The target was a DUF1223 domain-containing protein, with the sequence: MPVLVELFTSEGCSDCPPADVLLAKIDATQPISGAQAIVLSEHVTYWNHQGWSDPFSLDAMTERQEQYVQRFGLDSSYTPQMVVDGTEQFVGSNARSLVDAVEKQIKVPKKSVMIEHAQWENGAVQFSIHADAPAGTKLVAVLAANSTHSEVARGENAGRTLHHTAVVRVLKEFNVDVADGRALKLAAGPLAEKNQEKVPVRLVVFLADRKTGHVLGAAEQILQQ

The starting design was a 63-residue minibinder: MKRVRFTQDEAYAFFLFLVDNYPFAGLPDHYEMELLPDGTYDVVIEDDLYEDFLRARREEARR

Predicted starting complex, target first:
């Protein structure tokens, strides 16, 4: 049963490394029976003024978190924040909350979304999807670097080597009614830069309710560059 | 260090044991787990941690 697990994090946040480790262990070992945890690390920008500019941070991730903040009725964004299927949020290092949320979501009926014909093509990923999407649903497509590492020189985590898993580099939303069965393309952006370490790329797609942000179904595929 | 093979159910029980008894960030060097193609896990565990897990399993089995 696919369950989307999103971690909002920053290399400038001293509370975040334990959540980064938890996400990586869930991803690597898939220990929760009956679940396929589809994980994403989403680096926010609002720690960048605290002495270390997170090289993986994206304005789009800060904006996505703000949408969740509004939908959950929270007073403000924070890190580390974990969101499971867009339905529950909690402090991202809270492993019991993660287990409980995932165990809940494997019992919820899911809508089908399938990735077809995905391939890396010089600076872009081309693919199509087949989705069983109810009215009021959007399709979200993500390219993530399978793994990253950073030597942090300054700020709250100075002197640490940080490791991240499934780090979002590109996110694009589609109208699922138009996108279903059609050839889609995601420009790889930072993933295509010459001086980047060549790691596998994760294509993650999910169906989200436009009003609530609830994830109705998800799929992933790992592509070699 | 102990090297053991876990089923999926045993790996999940061990994961829950860690979640309930230890700060998760404080254990990255005390065990390693690798998911194998047959759905079992190759696990390397510090001796004291493994003994604590076995004790917790025995106590649950007595309920």

All structures and binding effects described here were predicted by computation, and none was measured.

The first variant was Y12R+F15Y. In the binder's first helix, Tyr12 lay against target Pro31, Ile32 and Ser33 and hydrogen-bonded to Glu103, while binder Phe15 touched target Ile26, Pro31 and Val99. The pair was predicted to be severely damaging. No reliable pose emerged, possibly because both replacements brought more polar groups to a largely nonpolar patch.

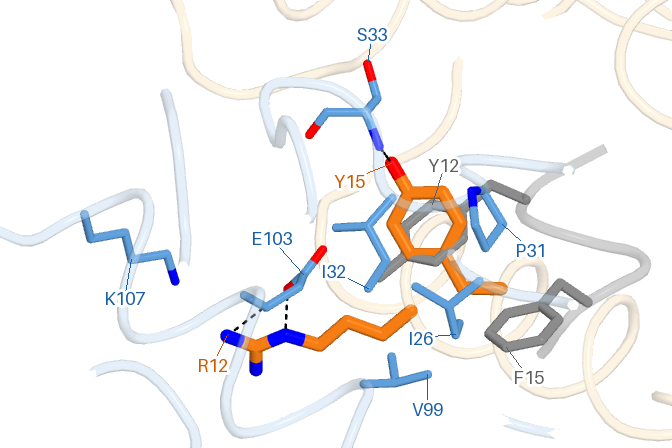
Y12R+F15Y near target Ile26, Pro31, Val99 and Glu103, with old side chains gray, new ones orange and target residues blue. Dashes in these pictures mark polar contacts in a single prediction; a bond that most other predictions lack is treated as absent in the text.

P23D+Y41H altered a loop proline without steady target contact and a tyrosine that touched target Thr29 and hydrogen-bonded to the backbone of Thr29 and Gln30. It was predicted to strengthen binding and became the running best. His41 kept the bond to Thr29, binder Gln8 gained one to the Gln30 backbone, and binder Leu35 reached both target residues. The smaller ring may have allowed closer seating, although neither mutation was tested alone.

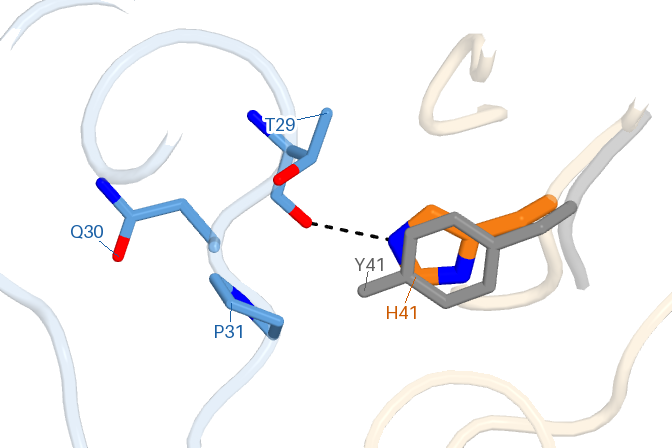
Y41H beside target Thr29, Gln30 and Pro31.

In F15L+P28V, the phenylalanine facing target Ile26, Pro31 and Val99 was replaced along with a second-helix proline that made no lasting contact. This better predicted binder was carried forward. Leu15 retained those partners and added target Ile32, while Val28 met target Val21 and Lys25. Both changes plausibly improved the nonpolar fit.

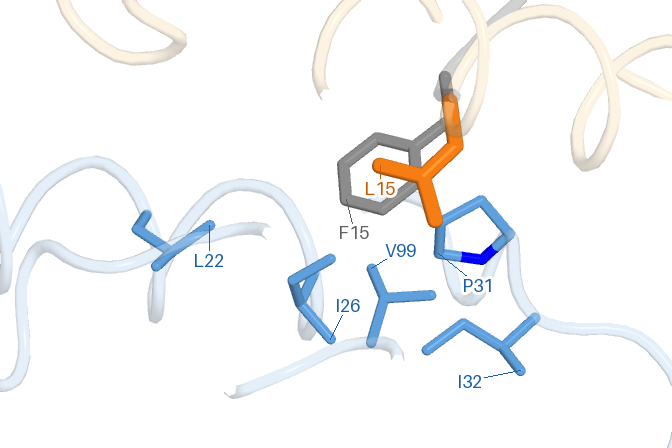
F15L among target Leu22, Ile26, Pro31, Ile32 and Val99.

A11L+L15M enlarged an alanine that grazed target Pro31 and exchanged the leucine in the adjoining hydrophobic patch. It was predicted to weaken binding greatly. The binder could not be placed with confidence, perhaps because the longer side chains crowded Pro31.

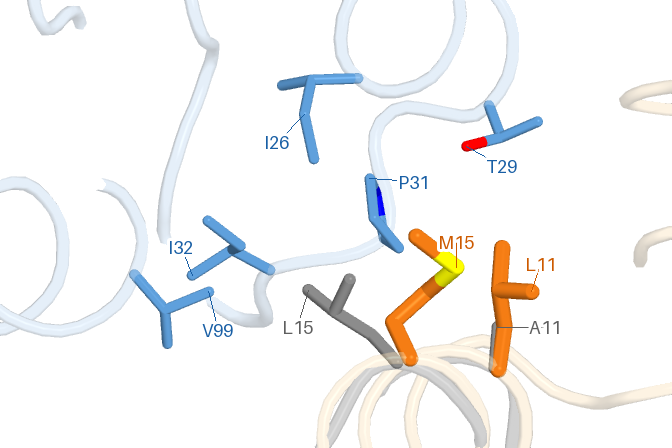
A11L+L15M overlaid on the earlier pose, near target Ile26, Pro31 and Val99.

Next came A25V+H41Q. Binder Ala25 touched target Pro18 and Val21, and binder His41 rested on target Thr29 while bonding to its backbone. The variant was a much poorer predicted binder. Val25 kept both partners, whereas Gln41 kept only the hydrogen bond, and binder Leu15 lost target Ile26. Removing the ring from Thr29 may have loosened the interface.

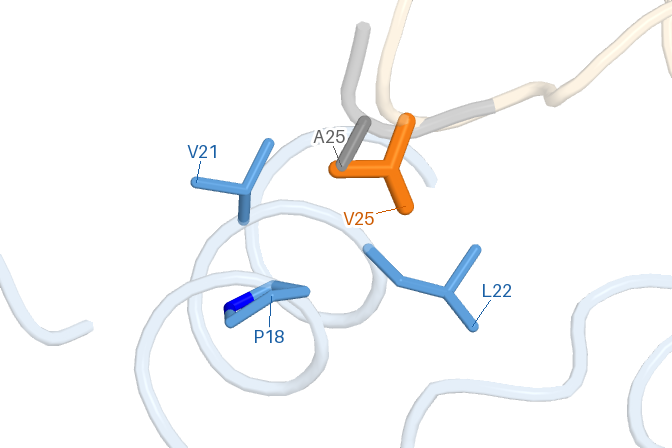
A25V beside target Pro18, Val21 and Leu22.

L15I+V19L reshaped the leucine contacting target Ile26, Pro31, Ile32 and Val99 and the valine contacting target Ala95 and Arg96. Predicted binding weakened sharply. Although Leu19 additionally reached Val99, Ile15 held only Pro31, suggesting that a side chain branched near the backbone fitted this patch poorly.

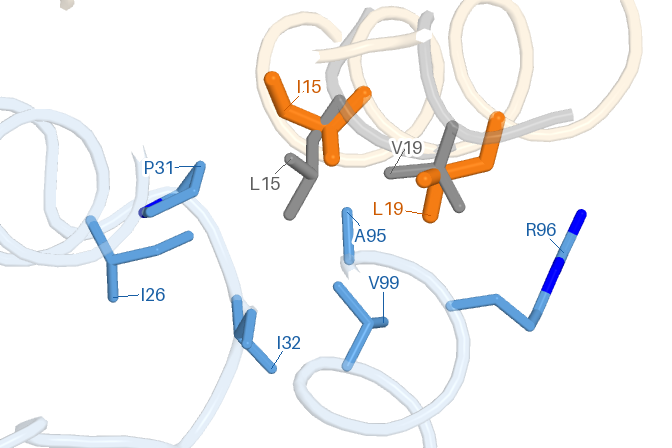
L15I+V19L with target Ile26, Pro31, Ala95, Arg96 and Val99.

L16I+Y31R changed a leucine that skimmed target Arg96, Val99 and Glu103, and a tyrosine lying against target Lys25. The combination was predicted to be highly damaging. No dependable pose was available to explain this, though arginine beside Lys25 could have introduced charge repulsion.

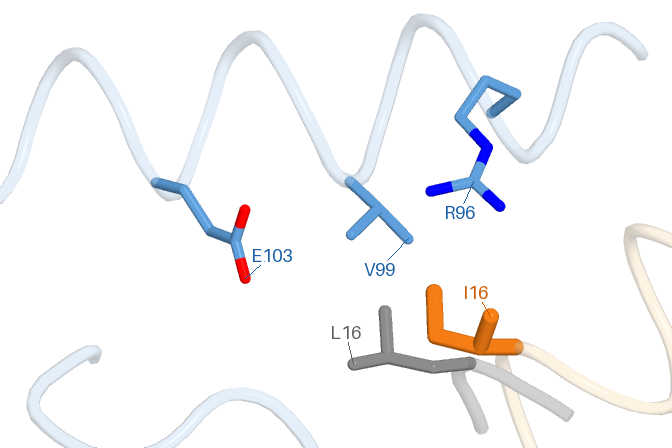
L16I near target Arg96, Val99 and Glu103.

Q8W+A11F placed aromatic rings where binder Gln8 had touched target Ser33 and bonded to the backbone of Gln30 and Pro31, and where binder Ala11 had brushed Pro31. The result was a far poorer predicted binder, with no well-defined pose. Lost hydrogen bonding and excess bulk were both plausible causes.

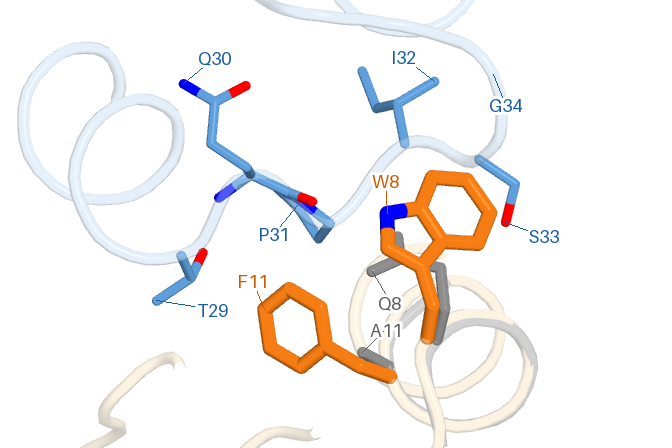
Q8W+A11F overlaid on the earlier pose, beside target Gln30, Pro31 and Ser33.

In D20G+V28I, the original aspartate formed a salt bridge with target Arg96, and the valine contacted target Val21 and Lys25. The mutations were predicted to weaken binding substantially. Ile28 kept the same partners, but Gly20 scarcely reached Arg96. The missing charge pair, and glycine's tendency to destabilize helices, probably contributed.

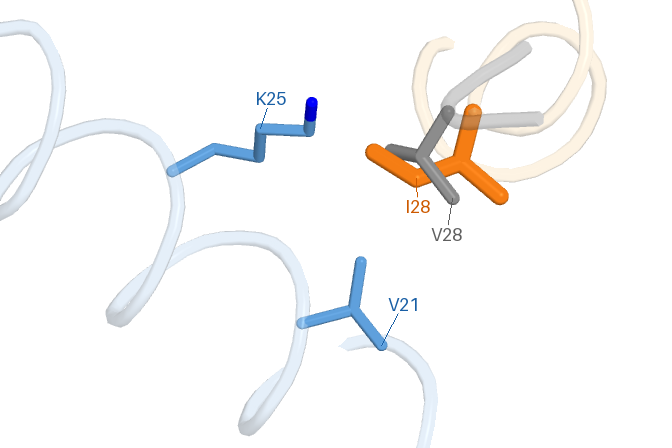
V28I beside target Val21 and Lys25.

L16R+E32D involved two marginal contacts, those of binder Leu16 with target Arg96, Val99 and Glu103 and of binder Glu32 with target Lys25. It was a poorer predicted binder. Arg16 formed salt bridges with target Asp100 and Glu103, and Asp32 paired with Lys25. However, Arg16 also approached the positive Arg96, which may have offset these gains.

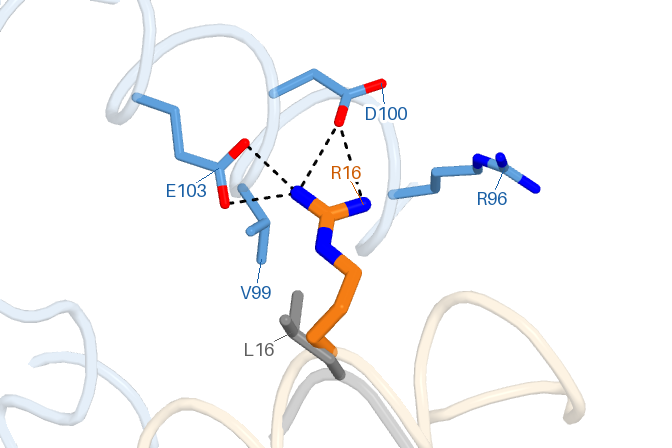
L16R among target Arg96, Val99, Asp100 and Glu103.

Y12H+L16D replaced the same leucine together with the tyrosine spanning target Pro31, Ile32, Ser33 and Glu103. It was predicted to be very damaging, and the binder's placement became uncertain. Histidine may have covered too little surface, or aspartate may have been repelled by Glu103.

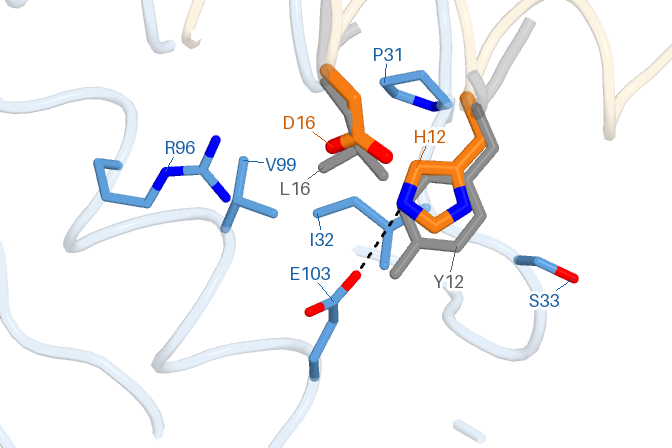
Y12H+L16D near target Pro31, Ile32, Arg96 and Glu103.

L15Y+L16A exchanged neighboring leucines, the first seated among target Ile26, Pro31, Ile32 and Val99 and the second at the rim. Predicted binding was far weaker, and no credible pose was found. Tyrosine at binder position 15 had also appeared in the first variant, suggesting that its size and hydroxyl suited the patch badly.

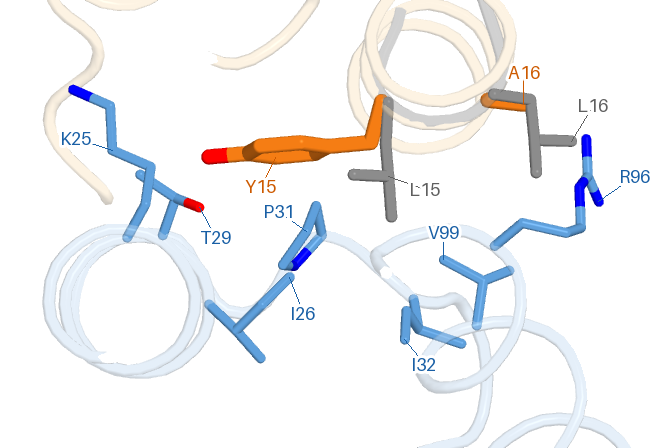
L15Y+L16A overlaid on the earlier pose, near target Ile26, Pro31, Arg96 and Val99.

A25V+L27I modified the second helix, where the alanine touched target Pro18 and Val21 and the leucine had no stable partner. It was predicted to be advantageous and became the running best. Val25 touched only Pro18, Ile27 gained no steady contact, and binder Val28 lost Val21, so the contacts did not explain the improvement. The result did suggest that H41Q had been the liability in A25V+H41Q.

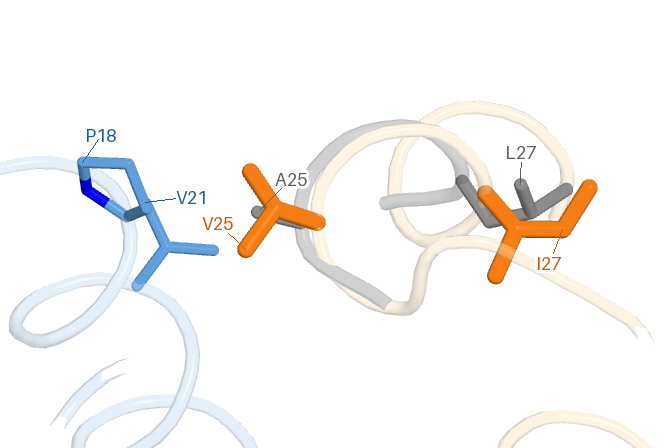
A25V+L27I with target Pro18 and Val21.

Q8E+F24L altered the glutamine bonded to the target backbone at Gln30 and Pro31 and the phenylalanine resting on target Leu22, Lys25 and Ala95. This was a much poorer predicted binder. It adopted a different pose, with Glu8 bonding to target Ser14 near the like-charged Asp15, and Leu24 touching target Leu22, Pro31 and Val99. Glutamate cannot donate hydrogen bonds as glutamine does, and this or the missing ring may have dislodged the binder.

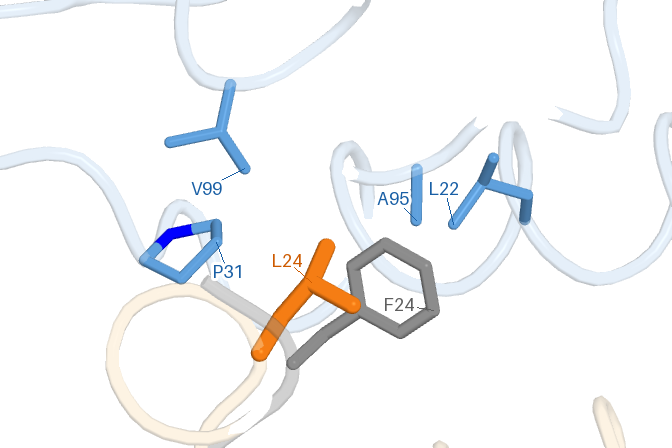
F24L near target Leu22, Pro31, Ala95 and Val99, with the old binder overlaid on the new pose.

Y12S+Y22L removed two tyrosines, the first engaging target Ile32, Ser33 and Glu103 and the second lying in a loop without persistent contact. The change was predicted to be strongly damaging. Ser12 bonded to the target backbone at Pro31 and Ser33, but this apparently could not replace the ring's packing, and binder Gln8 lost its bond to Pro31.

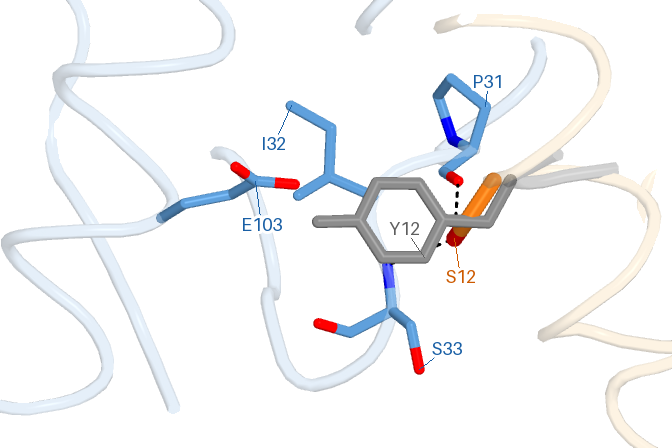
Y12S beside target Pro31, Ile32, Ser33 and Glu103.

Y12F+L16K took the hydroxyl from the tyrosine bonded to target Glu103 and replaced the leucine that grazed the same residue. It was predicted to be tolerated, with about equal binding, and the running best was retained. Phe12 preserved the ring's packing and added target Val99, while Lys16 formed a salt bridge with Glu103. Binder Gln8 lost its contacts. The ring thus seemed more important than the hydroxyl, although lysine may have compensated.

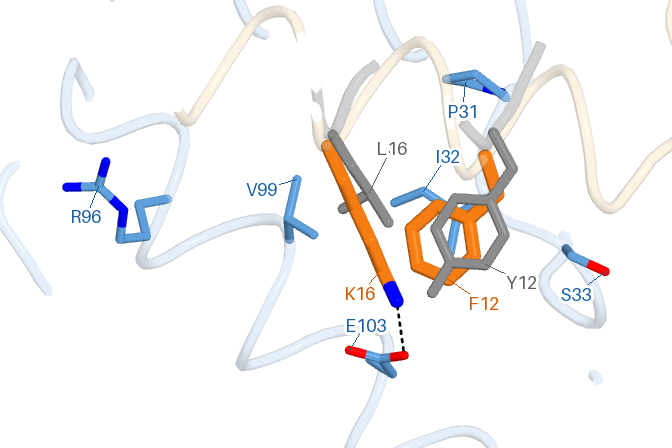
Y12F+L16K with target Ile32, Ser33, Val99 and Glu103.

In A11G+Y12I, the alanine had lightly touched target Pro31 and the tyrosine had covered target Ile32, Ser33 and Glu103. The pair was predicted to weaken binding greatly. The pose shifted, Ile12 held only Ile32, and binder Gln8 lost its bonds to the target backbone. Reduced coverage or a more flexible helix could have been responsible.

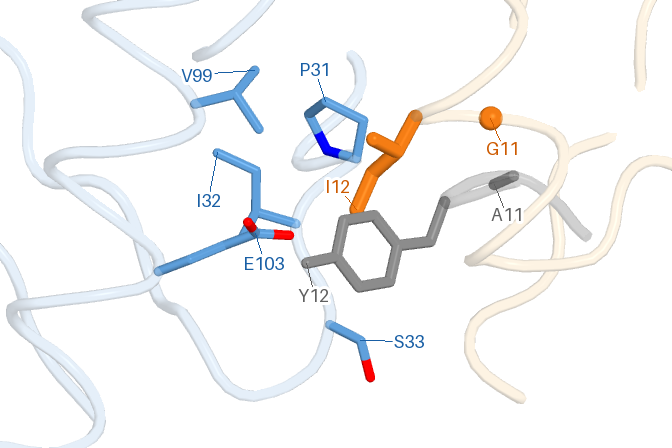
A11G+Y12I near target Pro31, Ile32, Ser33 and Glu103.

V19A+Y31S shortened the valine against target Ala95 and Arg96 and the tyrosine against target Lys25. It was a far poorer predicted binder. No trustworthy pose resulted, probably because packing surface had been removed at two separate sites.

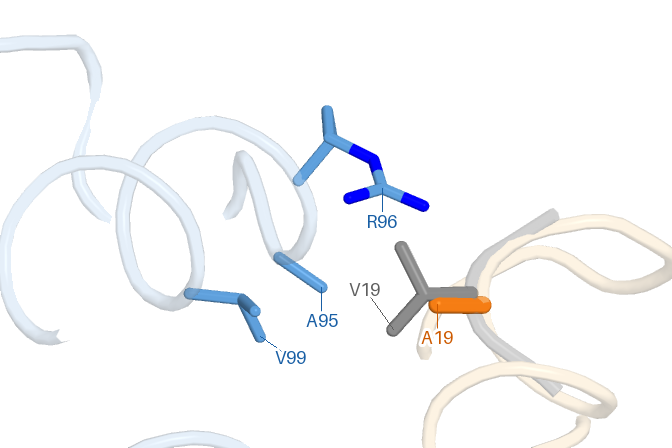
V19A overlaid on the earlier pose, beside target Ala95, Arg96 and Val99.

The best design overall, a far better predicted binder than the start with a confidently modelled interface, carried F15L+P23D+A25V+L27I+P28V+Y41H: MKRVRFTQDEAYAFLLFLVDNYDFVGIVDHYEMELLPDGTHDVVIEDDLYEDFLRARREEARR

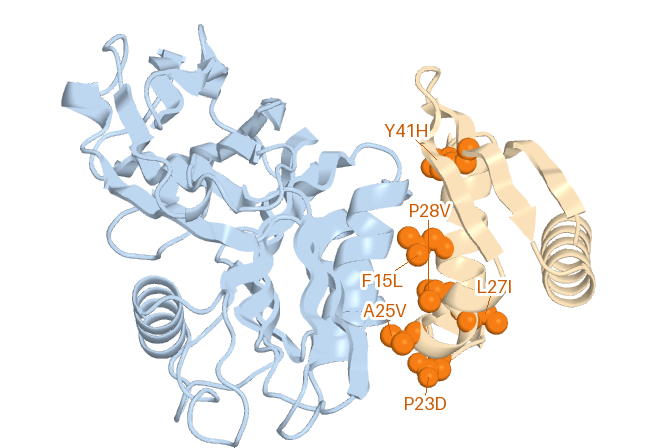
The final complex, with the target pale blue, the binder pale orange and side chains that differ from the start as orange spheres.

Taken together, the predictions favored a closely fitted nonpolar center. This comprised leucine at binder position 15 against target Ile26, Pro31, Ile32 and Val99, and tyrosine at position 12 across target Ile32, Ser33 and Glu103, with phenylalanine tolerated there alongside Lys16. Binder Val19 and Phe24 extended the surface over target Ala95, Arg96 and Leu22, while binder Val25, Val28 and Tyr31 covered target Pro18 and Lys25. At the edges, the favored design used Gln8 and His41 to hydrogen-bond to the target backbone from Thr29 to Pro31, with binder Met33 and Leu35 packing alongside and binder Asp20 pairing with target Arg96.

Because mutations came in pairs, individual preferences remained inferences. Within that limit, the predictions argued against bulky residues at binder positions 8 and 11, smaller or nonaromatic residues at 12, and tyrosine, methionine or isoleucine at 15. They also disfavored trimming the side chains at 19, 20, 24 and 31, and adding salt bridges at the cost of bringing like charges together.